Engineer: How does a small helical binder grip a site that mixes clustered arginines, loop backbone and greasy side chains? Our target is a scramblase from Actinomadura, possibly one domain of it, and the binder has 68 residues.

Target: MSTLYTAPLLRVHKGSVTDAHGTPLATVRDRGGAGWRGALDAVNPGAASGFARAVDVLDPWNRPLFAVARDSSHLRRAVTHVLRPDGAQLGSVGMDSRRGRPFYPIHDPYGTHVGEVRPVGPRKGAGGQDGGAGVAGLAGQALRKAARGVQSLVFGGTFDITDRIGTVHGRIDCEWPATKDEPYTVAFQPGTPEPLRFLGLASALALDVVRGLGS

Starting binder: LEELREIYEAFDKLTFKFYRFAVKEKKAGASKEEIERLSDIFGVIDTTYFLVGEELDEREEEERRRRQ

Structure prediction before any mutation:
Amino acid sequence: MSTLYTAPLLRVHKGSVTDAHGTPLATVRDRGGAGWRGALDAVNPGAASGFARAVDVLDPWNRPLFAVARDSSHLRRAVTHVLRPDGAQLGSVGMDSRRGRPFYPIHDPYGTHVGEVRPVGPRKGAGGQDGGAGVAGLAGQALRKAARGVQSLVFGGTFDITDRIGTVHGRIDCEWPATKDEPYTVAFQPGTPEPLRFLGLASALALDVVRGLGS
Amino acid sequence: LEELREIYEAFDKLTFKFYRFAVKEKKAGASKEEIERLSDIFGVIDTTYFLVGEELDEREEEERRRRQ
């Protein structure tokens, strides 16, 4: 029987996380319901300090498993924190970019780089193949590739989850533009090492943190 | 440097605004082809936003080094 931590394919839709067969594995809930940020700051000012958005991940019996909290509303400067229910750090997902292409480094709670999320190549479309041969080529063809494969995690698209050396262990697949009405999936290769398996999953759930709160 | 920060913030807002527009068009029944055209436009905006951010990061790092 699959669990949230072992299922090779996870479907996320309207806060429900299921395996490939529809078995409930978890629920993603906006922290504190309506007014979650203010409520958290009022009850425990230290717990929500610095976080712009947060969700709780609950088991099928509504018991908290972990939380995913984003500390800024900006695309580039946000760090997504993965927290135990007691607030202890389990890891983080940052945001960086190189030549206009974002990537999301994953760190364990000790700050060790364990892997990253990165956009996959371009989707099918006019002029979508090829890696341009220079800056001009980059501006023309690579920008279209970036549009289709580099769309920021918060906005949807298709992403690889890799280890430190770039080996692909998982994939996040979400339509662009992402909406709350559409499901997304997270898939993992057999034998994906920890903590990459767990933090890669948590990285994908950050989609719900930002999509649900961006308007 | 302050002007570059202002430009960066403008791109951050533009990126979100265009994304919101694309969501609205999708919910209103835009075709797959229409969404693909919007995706192409968004990619240019989003990539430029990241490039501006990279330039800002570089200049801020240089300024910090000079002050030490």

Analyst: It has to offer both polar and nonpolar partners. All structures and binding effects here come from computational prediction, with no laboratory measurement. Each trial is compared with the template, meaning the best design so far.

Engineer: What does E54Y do, in the binder's second helix?

Analyst: It ranks worse. Glu54 hydrogen-bonds to the target's Ser97 and the backbone of Arg98, Arg99 and Gly100, whereas tyrosine merely rests against Ser97. That turn probably suits a carboxylate, which can accept several hydrogen bonds at once.

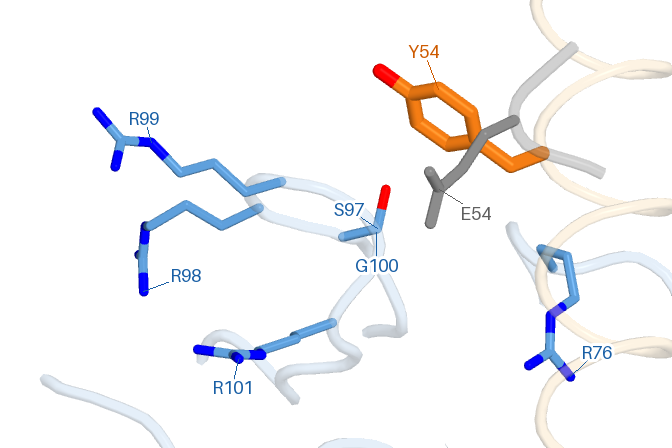
E54Y beside target Ser97 to Arg101, with the old side chain gray, the new one orange and target residues blue. These views use one predicted model apiece and draw its polar contacts as dashes; the description keeps to bonds found in a majority of the models.

Engineer: And K26M+D57S?

Analyst: The pair is predicted to diminish binding greatly. In the template, Lys26 on the first helix forms salt bridges with target Glu175 and Glu182, and Asp57 with target Arg76 and Arg77. Removing those charges may explain it, but the variant cannot be placed reliably, so its contacts are unknown.

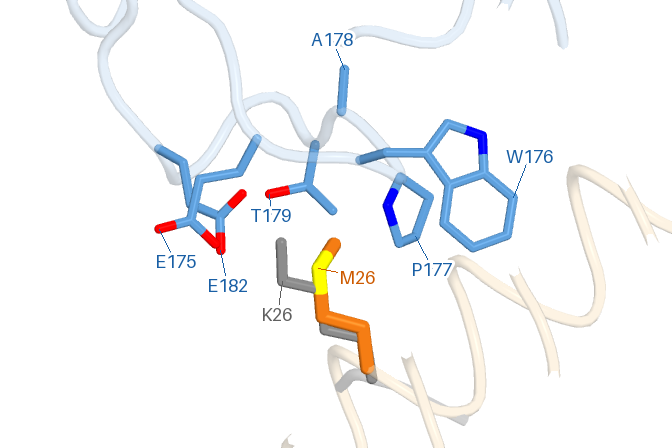
K26M, overlaid on the earlier pose, near target Glu175, Pro177 and Glu182.

Engineer: What about S39K, in the second helix?

Analyst: It ranks better and becomes the template. Lysine lies against target Trp176 as serine did, but gives up a hydrogen bond to target Arg123. The contacts don't explain the gain.

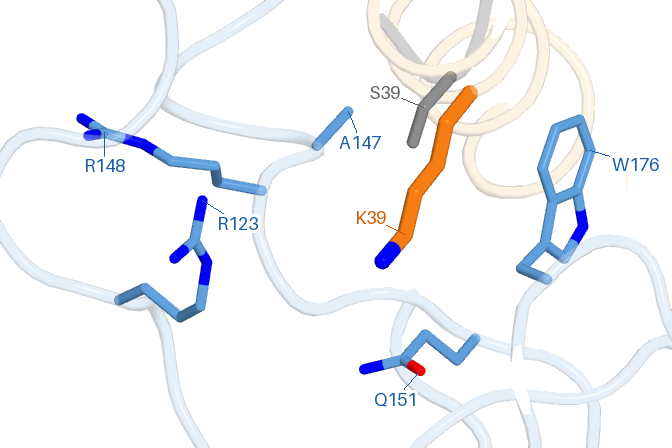
S39K with target Arg123, Gln151 and Trp176.

Engineer: How does G53E fare?

Analyst: It is inferior by the score. Gly53 has no steady partner, and glutamate only grazes target Arg77, Met95 and Ser97. Meanwhile the binder's Asp57, a turn away, loses its salt bridge to Arg77, so the added acid may disturb an existing pairing.

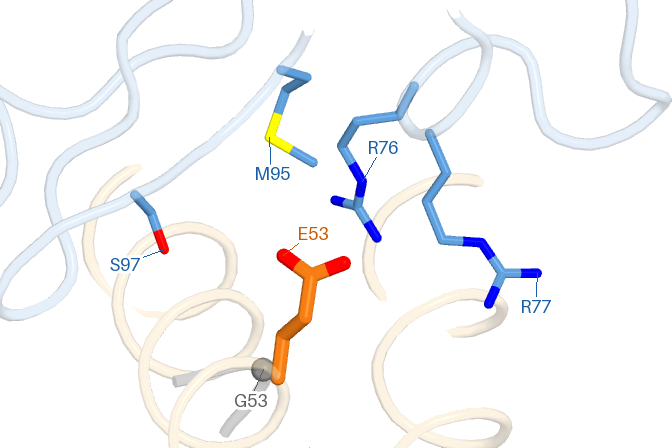
G53E near target Arg77, Met95 and Ser97.

Engineer: And A22V+L51Q?

Analyst: That ranks far worse. Val22 keeps alanine's contacts with target Trp176 and Pro177, but the binder's Ile35 and Leu38 come away from Trp176. Gln51 only skims target Arg99 and Gly100, where leucine packed. Either mutation could be responsible.

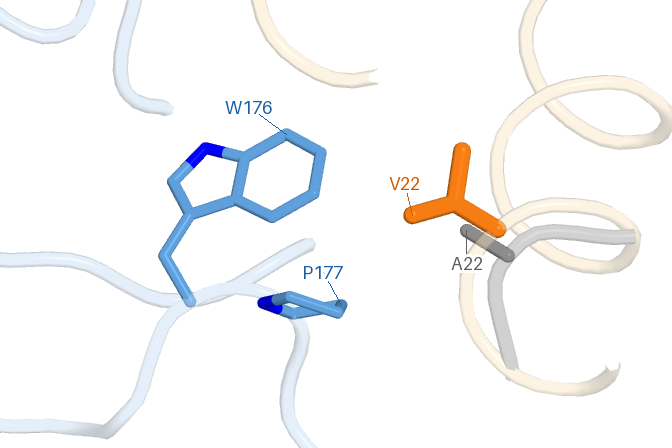
A22V beside target Trp176 and Pro177.

Engineer: What happens with G43S?

Analyst: The ranking is essentially unchanged, so the template keeps Gly43. Glycine just brushes target Ala147, while serine sits against it and hydrogen-bonds to the backbone of target Val150. The extra bond may only repay the cost of taking a hydroxyl out of water.

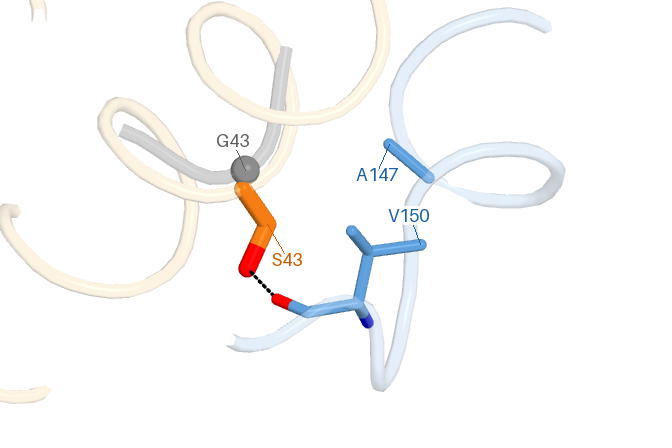
G43S with target Ala147 and Val150.

Engineer: How about A22L+D57Q?

Analyst: It is predicted to diminish binding. Leu22 still meets target Trp176 and Pro177, but binder Ile35 and Leu38 again lose the tryptophan, suggesting that bulk at position 22 crowds them out. Gln57 also forfeits the salt bridge to target Arg77, so the cause is not isolated.

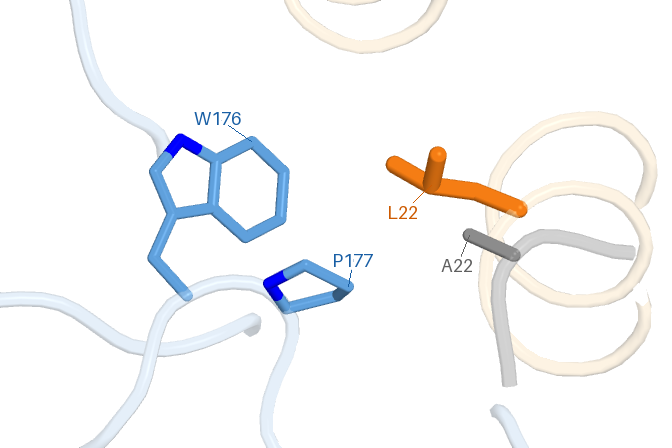
A22L beside target Trp176 and Pro177.

Engineer: What comes of F16K+F50N?

Analyst: This is superior by the score, and both mutations join the template. Position 16 leaves target Phe155, with lysine instead touching Leu75 and hydrogen-bonding to the Ser73 backbone. Asn50 gives up phenylalanine's contacts with target Met95, Pro102 and Val150, but hydrogen-bonds to Arg76 and the Gly100 backbone. Polar side chains seem to suit these loop edges, though neither mutation can be credited alone.

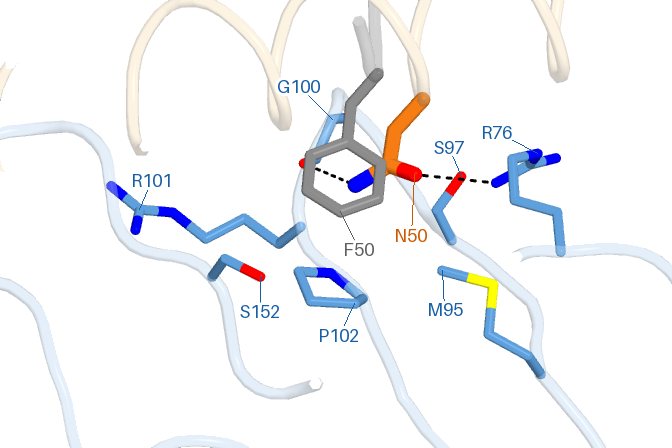
F50N among target Arg76, Met95, Ser97, Gly100 and Pro102.

Engineer: And D12E+D46Q+E54D?

Analyst: It ranks far worse. Glu12 keeps aspartate's bond to the backbone of target Leu75, and position 46 remains loosely engaged near target Ser152. Asp54 gains a salt bridge to target Arg76 but loses the backbone bonds along Arg98 to Gly100. It is plausibly too short for that turn, although the binder's Tyr8 and Glu9 also lose hold of target His74.

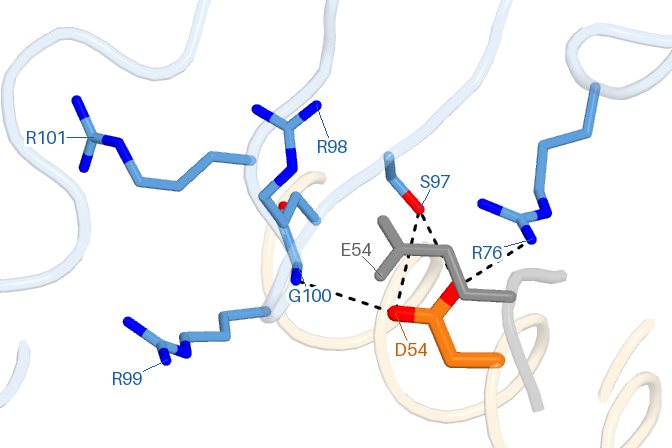
E54D with target Arg76 and Ser97 to Arg101.

Engineer: What does D12N+Y19F+K39N give?

Analyst: A design that ranks worse. Asn12 and Asn39 retain their predecessors' contacts. Phe19 keeps the ring packing, but without a hydroxyl it loses hydrogen bonds to the backbone of target Phe155 and Ala178. That is a likely cost, though the charges removed at 12 and 39 may matter too.

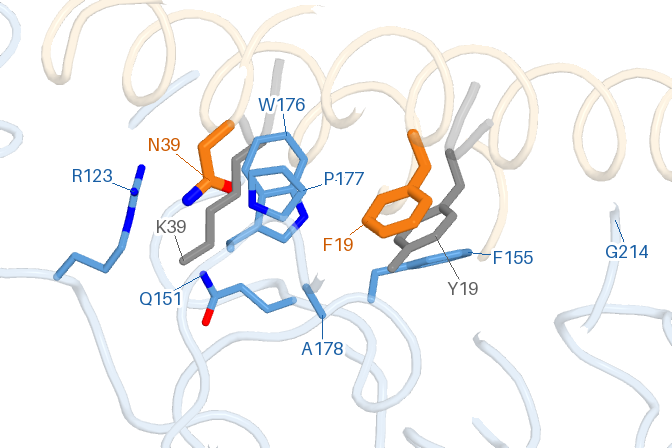
Y19F and K39N near target Phe155, Trp176, Pro177 and Ala178.

Engineer: And D12Y alone?

Analyst: It is inferior by the score. Tyrosine lies against target His74 and Leu75 but lacks aspartate's hydrogen bond to the Leu75 backbone, and binder Tyr8 loses its bond to target Arg76. This loop appears to prefer a compact polar partner to a large ring.

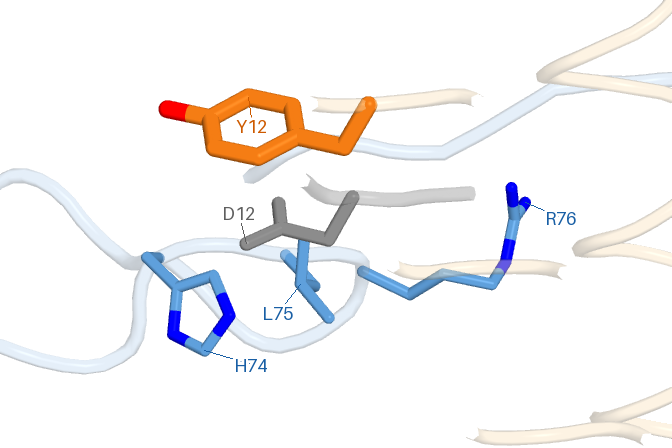
D12Y beside target His74, Leu75 and Arg76.

Engineer: How does K26T+I35V+E54F do?

Analyst: It is predicted to diminish binding sharply, and no dependable bound arrangement emerges. It removes Lys26's salt bridges and Glu54's hydrogen bonds, and shortens Ile35, which rests on target Trp176 and Pro177 in the template. Their shares of the loss can't be separated.

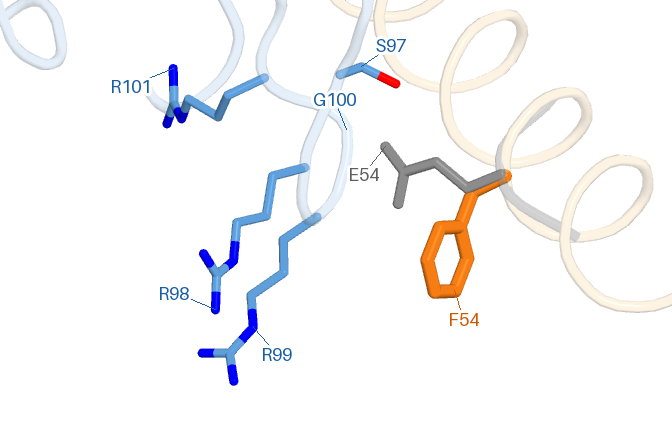
E54F, overlaid on the earlier pose, near target Ser97 to Arg101.

Engineer: What about D12T+D40M?

Analyst: That ranks worse. Thr12 loses aspartate's hold on target His74 and Leu75, and binder Tyr8 slips from the same loop. Met40, like the aspartate before it, hardly reaches target Ala147, so position 12 seems the likelier cause.

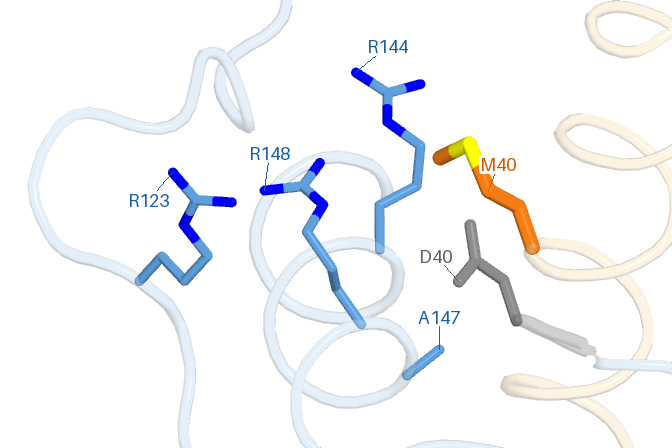
D40M near target Arg144, Ala147 and Arg148.

Engineer: And A22R+E36G+E54R?

Analyst: It is far inferior by the score, with a placement too uncertain to read contacts from. Arg22 may crowd target Trp176 where alanine fitted, and Arg54 replaces the carboxylate with a positive charge beside target Arg98 and Arg99. Glu36 has no steady target contact, but glycine there could loosen the helix.

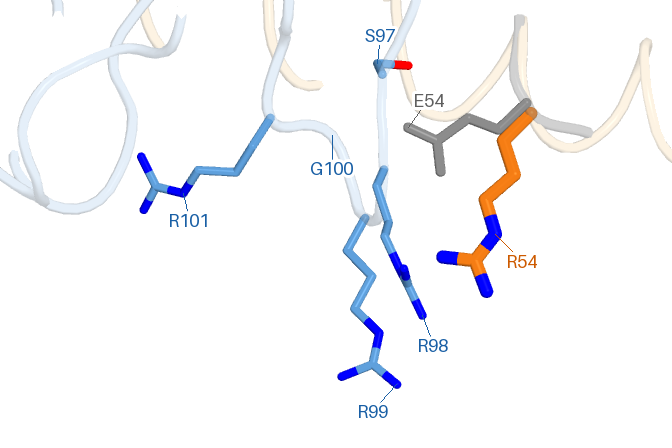
E54R, overlaid on the earlier pose, near target Ser97 to Arg101.

Engineer: What does T15A+D40E+D46F do?

Analyst: It is predicted to boost binding, and all three are kept. Asp46 scarcely reached target Ser152, whereas Phe46 nestles against Met95, Pro102 and Phe155. Glu40 goes from glancing contacts to resting on target Val150. Ala15 gives up threonine's contact with Phe155 and only brushes Leu75, perhaps making room. Covering the hydrophobic patch with a ring is an appealing explanation, but no trial isolates it.

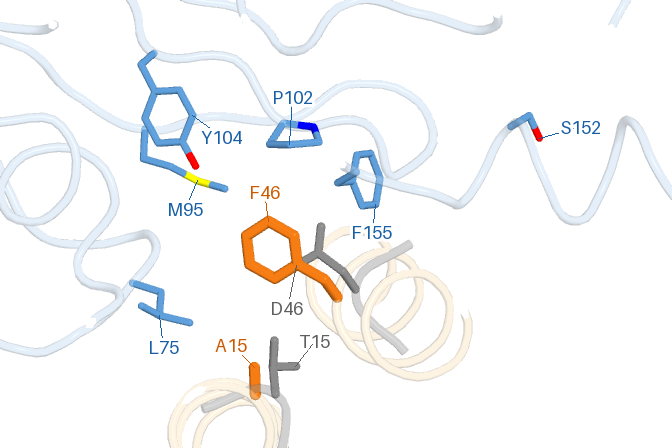
D46F and T15A among target Leu75, Met95, Pro102 and Phe155.

Engineer: Which design is best overall?

Analyst: The one carrying T15A+F16K+S39K+D40E+D46F+F50N. It ranks far better than the start, and its interface is predicted with confidence.

Its sequence: LEELREIYEAFDKLAKKFYRFAVKEKKAGASKEEIERLKEIFGVIFTTYNLVGEELDEREEEERRRRQ

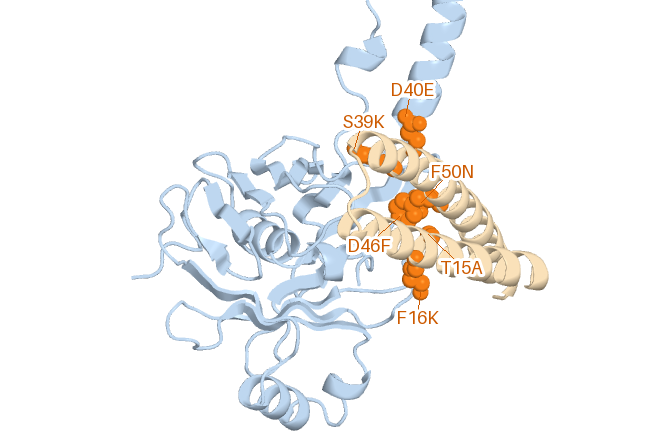
The whole final complex, with the target pale blue, the binder pale orange and side chains that differ from the start as orange spheres.

Engineer: So what does this target want from a binder?

Analyst: The predictions favor polar side chains that reach its backbone. The clearest are Glu54 at the target's Ser97 to Gly100 turn and Asp12 at target Leu75. Combined mutations also point to Lys16, Asn50 and the Tyr19 hydroxyl as hydrogen-bonding partners, and to matched charges, with Lys26 facing target Glu182 and Asp57 facing target Arg76 and Arg77.

For the nonpolar surfaces, the favored design puts an aromatic ring at 46 against target Met95, Pro102 and Phe155, and surrounds target Trp176 with a small Ala22 alongside Ile35, Leu38, Lys39 and Phe42. The predictions argue against shortening Glu54 or making it aromatic or positive, and against tyrosine or threonine at 12. More tentatively, they disfavor enlarging Ala22, making Leu51 polar or neutralizing Lys26 and Asp57. An extra acid at 53 is also best avoided, even with target arginines nearby.